An aspartate on a loop of our target, a CatB-related O-acetyltransferase from Actinomycetes, offered a hydrogen bond to the backbone of a nanobody's CDR3. Around it lay more acidic residues and a partly hydrophobic helix. Every structure and binding effect here, however believable, was computed and not measured.

The target: MIGDFVMIGMGVQIVGREDHALDEIGVPMLLSTWVGDRPEMGRDSVVIGCDVWIGGGATVLSGIEIGDGAVIGAGAVVTKDVDSFAIVGGSPARVIGHRFSNEDDRRKHLAIVKKLSASK

The starting nanobody, numbered sequentially: QVQLVESGGGLVQAGDSLRLACAASGISIDVYTMGWFRQAPGKEREYIARIDNNGGSTYYADSVKGRYTISRDNAKNTAYLQMNSLKPEDTANYYCAAALGAPLRLTEERVSYWGQGTQVTVSS

The predicted pose of the binder on its target:
């Protein structure tokens, strides 16, 4: 799922998390590639909120959630959920800042963004 | 001034239903993810349900899944928790929580506003 007003740079990749089973006792990683279907549990999806910017060349693992207003720095490797309005960068990505200095401004911003969404 | 006020708690018998309401003032909840936590005596606060600000995504803890339903009515600025088939182990203080945006997993650190709590007591 991707919300409104999302910008995604060139070369962004969404890659599967746990392509191999990690919990098979006595089965080496190479051999686990060919072992049975695993139950689908949200590991294969990414949820992206509204007003998100994902910089070019970033890699986003599946099974994570990127909150409204978040910014993913170019080339970042995102391995965990990104809180609303967080600015993350690096490999692995870490929070390096937040948009807006306080929650009131973030709330007002989202209220306007949501109204713009509804008027489309 | 932002307030979340829970209502609908009380003493009930096992098997009964209750509907909790969380009325917000001072903010519009339409940009907040709304959730419910509960805290039984002597236990840590448990995250039990949430509904995102975009209206589609819900979560329920395994302990309440199938018995509880979270909903919201943005026109009334209120979130609800319908609790069916109540058990004595559901006895707790129930807290409404609001977090800005659409974080799909609530944690106590992400909560912007808490209600004061409403007591639900389920007798056997």

Each mutant was compared with the parent sequence, the best design up to then.

## Mutant 1

Val31 to Leu with Leu100 to Glu was worth a look, because it sharply impaired predicted binding. Both original residues had packed against the target's helix at Leu110, and the mutant could not be placed reliably. Charge or extra bulk may have disrupted that hydrophobic contact.

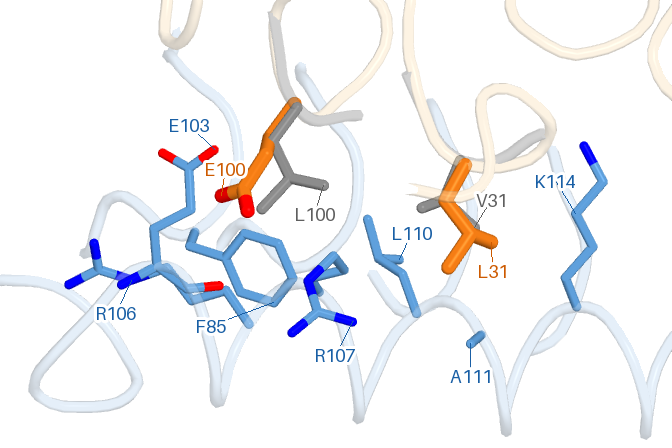
Val31 to Leu and Leu100 to Glu, overlaid on the parent's pose near target Arg107, Leu110 and Ala111, with old side chains gray, new ones orange and the target blue. Each close-up shows one of several predicted models, with close polar atoms joined by dashes; some don't hold up in repeat predictions, and the text doesn't count them.

## Mutant 2

Ala102 to Ser with Leu104 to Val appeared to improve modelled binding, and both swaps were kept. Ser102 added a backbone-to-backbone hydrogen bond with that loop aspartate, Asp68. Val104 largely withdrew from target Val47 and Glu65, and the binder's Pro103 packed there instead.

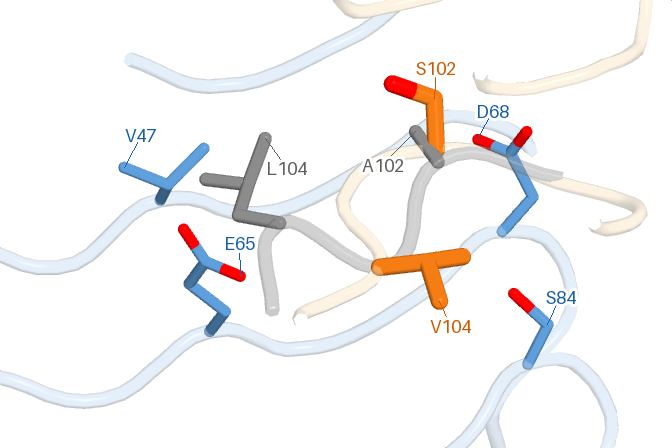
Ala102 to Ser and Leu104 to Val, near target Val47, Glu65 and Asp68.

## Mutant 3

Arg105 to Asp with Arg110 to Tyr was strongly unfavorable for predicted binding. Arg105 had formed salt bridges with target Glu65 and Asp81, and Arg110 with Asp83. No dependable pose remained, plausibly because this acidic surface needed positive partners.

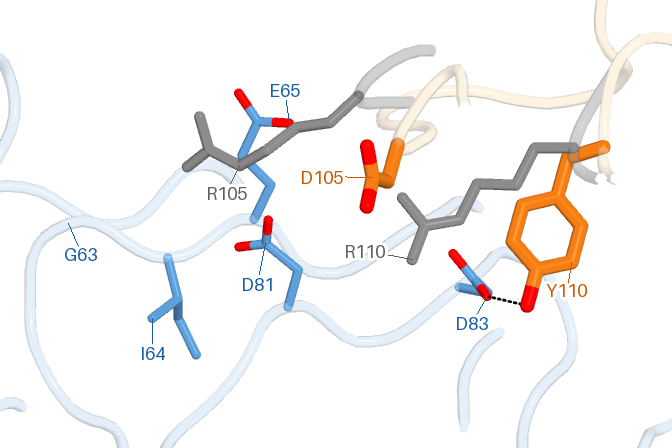
Arg105 to Asp and Arg110 to Tyr, near target Glu65, Asp81 and Asp83.

## Mutant 4

Ala99 to Arg with Ser112 to Asp deserved attention, because it improved computed binding, and the pair entered the parent sequence. Arg99 bridged to target Asp83, where alanine had made no lasting contact. That probably outweighed Asp112 trading a hydrogen bond to target Glu103 for a nearby like charge.

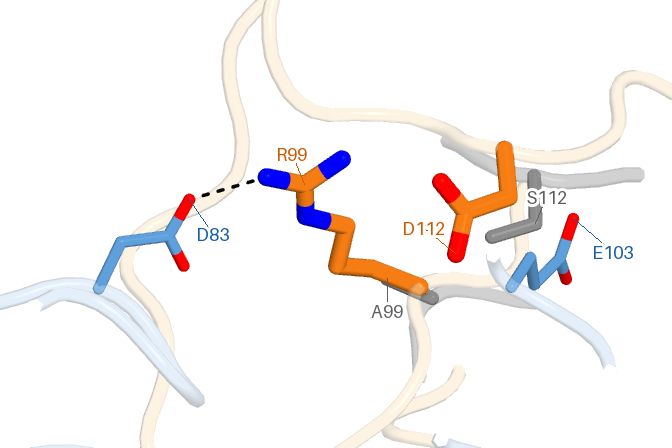
Ala99 to Arg and Ser112 to Asp, near target Asp83 and Glu103.

## Mutant 5

Pro103 to Tyr with Tyr113 to His appeared to impair predicted binding severely. Proline had rested on target Val47, Glu65 and Ile66, but tyrosine kept only Val47, and Ser102 lost its backbone-to-backbone bond. Perhaps the rigid proline had shaped the loop. His113 retained a hydrogen bond to target Glu103 but lost the packing.

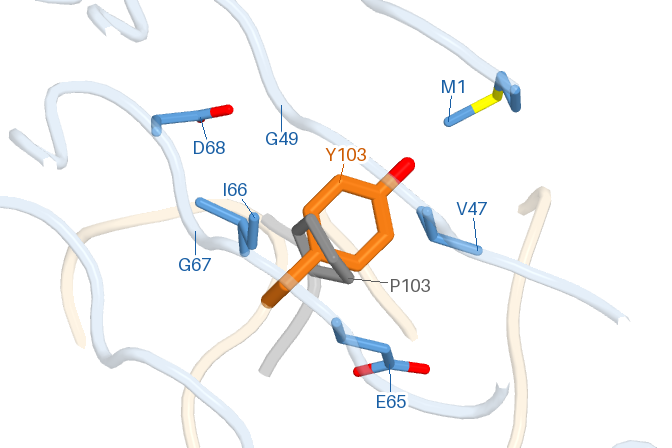
Pro103 to Tyr, near target Val47, Glu65 and Ile66.

## Mutant 6

Tyr32 to Glu with Arg105 to Glu was unfavorable for modelled binding. Glu32 gave up a hydrogen bond to target Glu103 and gained a salt bridge to Arg107. Glu105 lost arginine's hold on target Gly63, Glu65 and Asp81, again suggesting that an acid was ill suited there.

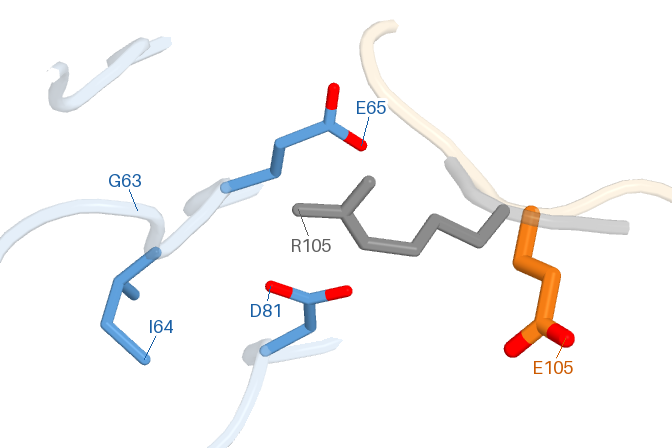
Arg105 to Glu, near target Gly63, Glu65 and Asp81.

## Mutant 7

Ser102 to Val with Asp112 to Gly merited a look, because predicted binding fell steeply. Valine preserved the bonds to target Asp68 and glycine removed the like charge beside target Glu103. The binder's Pro103 slipped off Ile66, but the contacts hardly explained so large a drop.

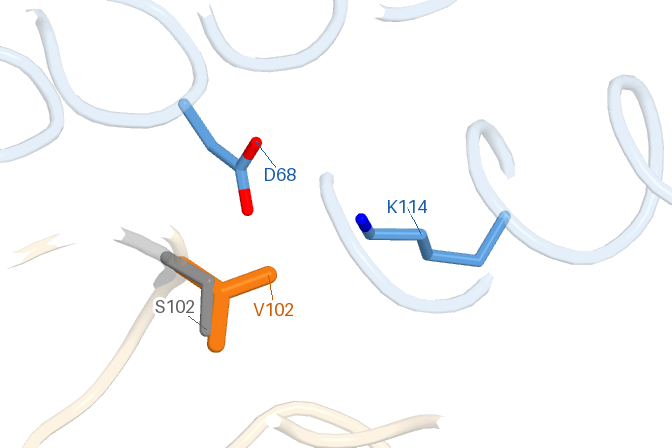
Ser102 to Val, near target Asp68 and Lys114.

## Mutant 8

Ser102 to Arg, alone, appeared to weaken computed binding greatly. Arginine packed against target Asp68 without forming a salt bridge, and the backbone-to-backbone bond disappeared. The long side chain may have displaced the loop.

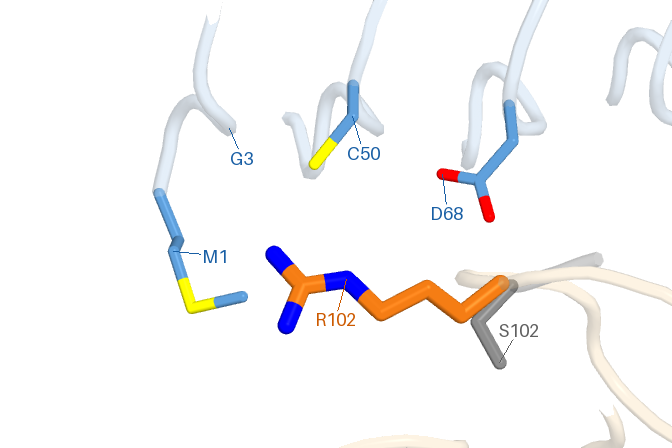
Ser102 to Arg, near target Met1, Cys50 and Asp68.

## Mutant 9

Arg110 to Lys was favorable for predicted binding and was carried forward. By now the arginine only grazed target Asp83, whereas lysine formed a salt bridge, perhaps fitting more easily alongside Arg99. The binder's Val31 also gained packing on Ala111, and Arg105 a backbone hydrogen bond to Glu65.

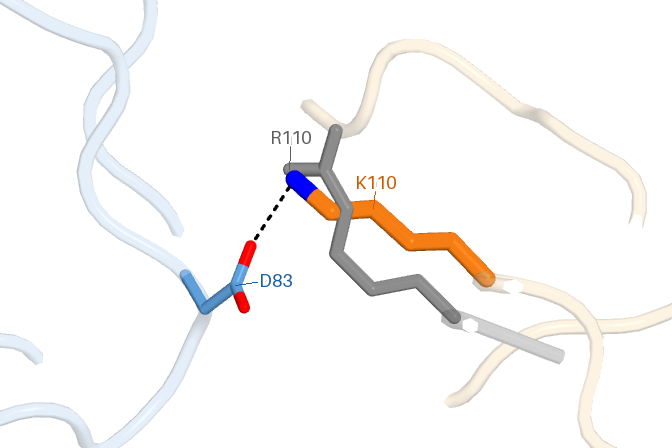
Arg110 to Lys, near target Asp83.

## Mutant 10

Asn54 to Thr with Leu100 to Phe was instructive, because it badly impaired modelled binding. Threonine lost asparagine's hydrogen bond to target Asp68. Phenylalanine kept leucine's helix contacts and reached target Phe85, but the binder's Lys110 lost its salt bridge. The extra packing seemingly could not repay the polar losses.

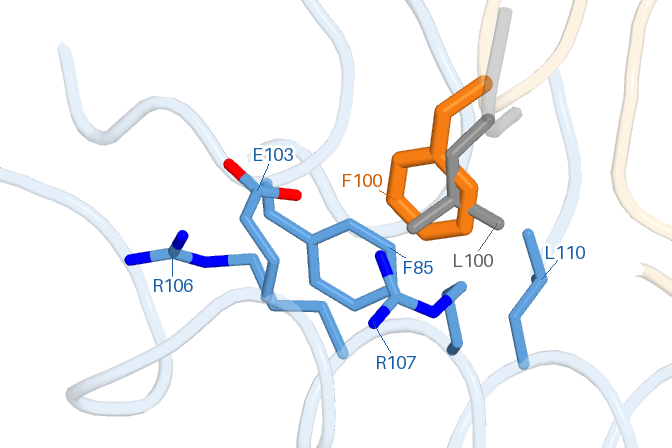
Leu100 to Phe, near target Phe85, Arg106, Arg107 and Leu110.

## Mutant 11

Asn53 to Asp with Ser57 to Leu appeared to impair predicted binding. Asp53 gained a salt bridge to target Lys114, and Leu57 packed on Met1. However, a like charge replaced the hydrogen bond to Asp68, and Ser102 lost its backbone-to-backbone bond. Repulsion was a likely cause.

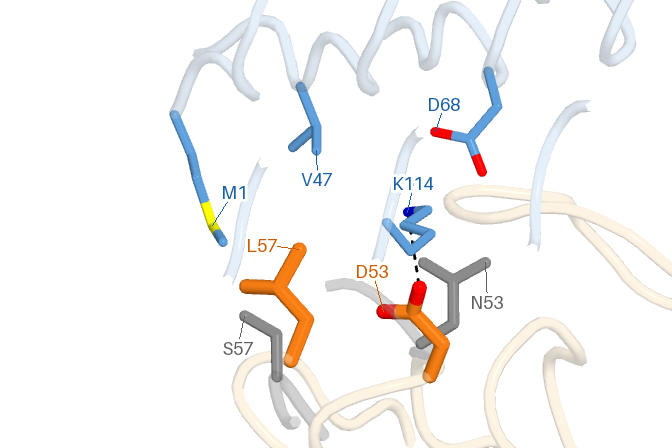
Asn53 to Asp and Ser57 to Leu, near target Met1, Asp68 and Lys114.

## Mutant 12

Ser102 to Ala, a lone reversion, was highly unfavorable for computed binding. Both bonds to target Asp68 survived, so the contacts gave no explanation. Serine's hydroxyl evidently mattered, possibly by steadying the loop.

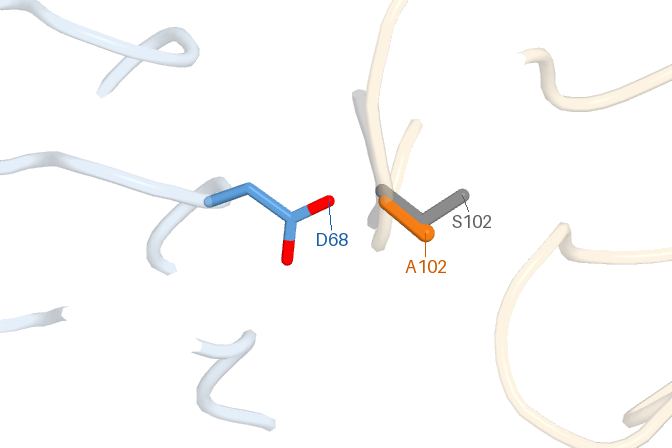
Ser102 to Ala, near target Asp68.

## Mutant 13

Asp30 to Thr with Ser102 to Thr was worth examining, because predicted binding dropped sharply. Thr30 lost aspartate's contact with target Lys114. Thr102 kept a hydroxyl and both bonds to target Asp68, but the binder's Asn53 lost its own bond there. Either swap could have been responsible.

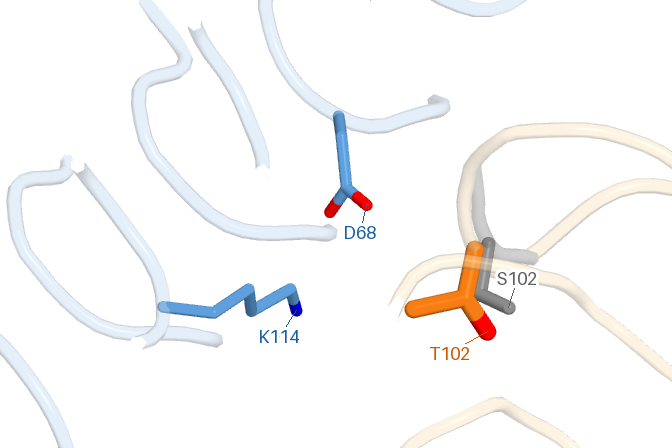
Ser102 to Thr, near target Asp68 and Lys114.

## Mutant 14

Val31 to Ala with Ser102 to Gly appeared to impair modelled binding heavily. Valine had covered target Leu110, Ala111 and Lys114, while alanine reached only Leu110. Glycine kept the Asp68 bonds and added one to target Ser84, but the binder's Lys110 lost its salt bridge. Thinner packing or a looser loop may have contributed.

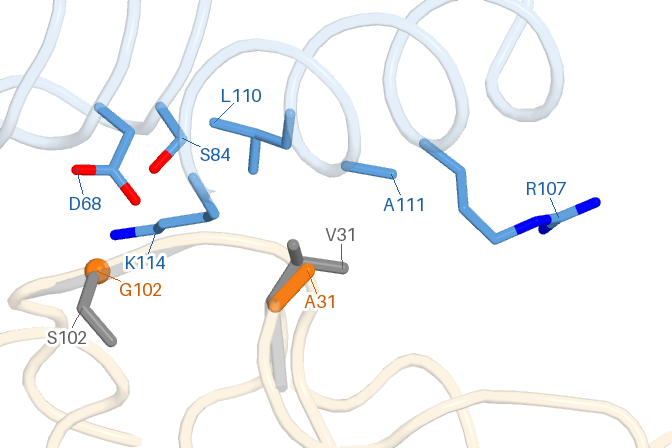
Val31 to Ala and Ser102 to Gly, near target Asp68, Ser84, Leu110 and Ala111.

## Mutant 15

Tyr59 to Val with Leu100 to Tyr was very unfavorable for predicted binding. Valine lost tyrosine's faint contact with target Val47 and Glu65. Tyr100 gained target Phe85 and Glu103 but left Leu110, hinting that a ring fitted this helix less well than leucine.

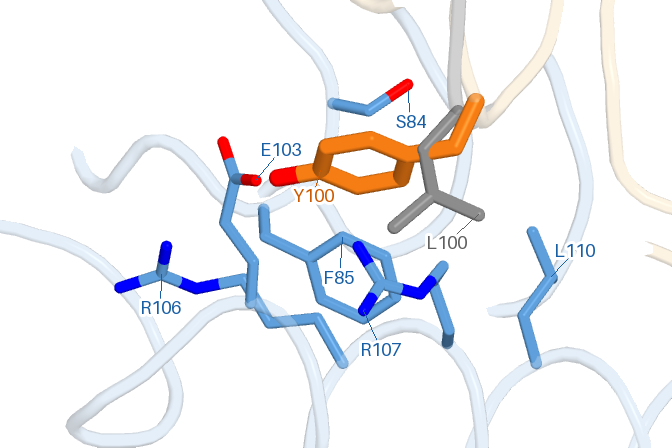
Leu100 to Tyr, near target Phe85, Glu103, Arg107 and Leu110.

## What the target wanted

The best design was mutant 9, carrying Arg99, Ser102, Val104, Lys110 and Asp112. It had a confidently modelled interface and far better predicted binding than the start.

Its sequence: QVQLVESGGGLVQAGDSLRLACAASGISIDVYTMGWFRQAPGKEREYIARIDNNGGSTYYADSVKGRYTISRDNAKNTAYLQMNSLKPEDTANYYCAARLGSPVRLTEEKVDYWGQGTQVTVSS

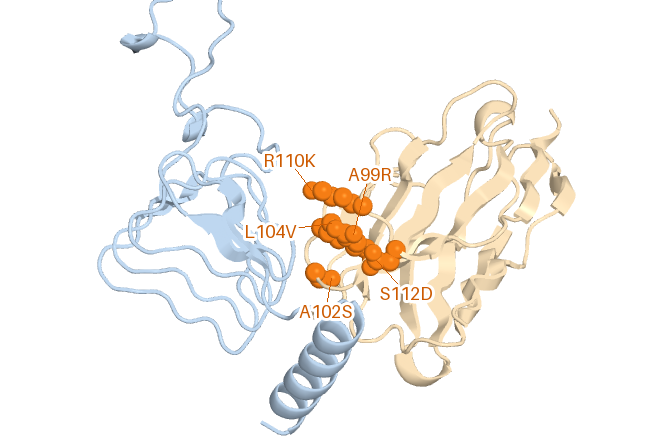
The final complex, with the target pale blue, the binder pale orange and side chains that differ from the start as orange spheres.

The predictions favored positive binder residues facing the target's acidic loops: Arg99 and Lys110 at Asp83, Arg105 at Asp81 and Arg50 at Glu65. At target Asp68 they favored neutral hydrogen bonding from Asn53, Asn54 and the backbone of Ser102, a serine that no tested replacement matched. For packing they favored the binder's Pro103 on Val47, Glu65 and Ile66, and the medium-sized aliphatic Val31 and Leu100 on the helix around target Leu110.

They argued against alanine or arginine at binder position 102. Less firmly, since these swaps came in pairs, they disfavored acids at 53, 100 and 105, aromatic rings at 100 and 103, and resizing Val31.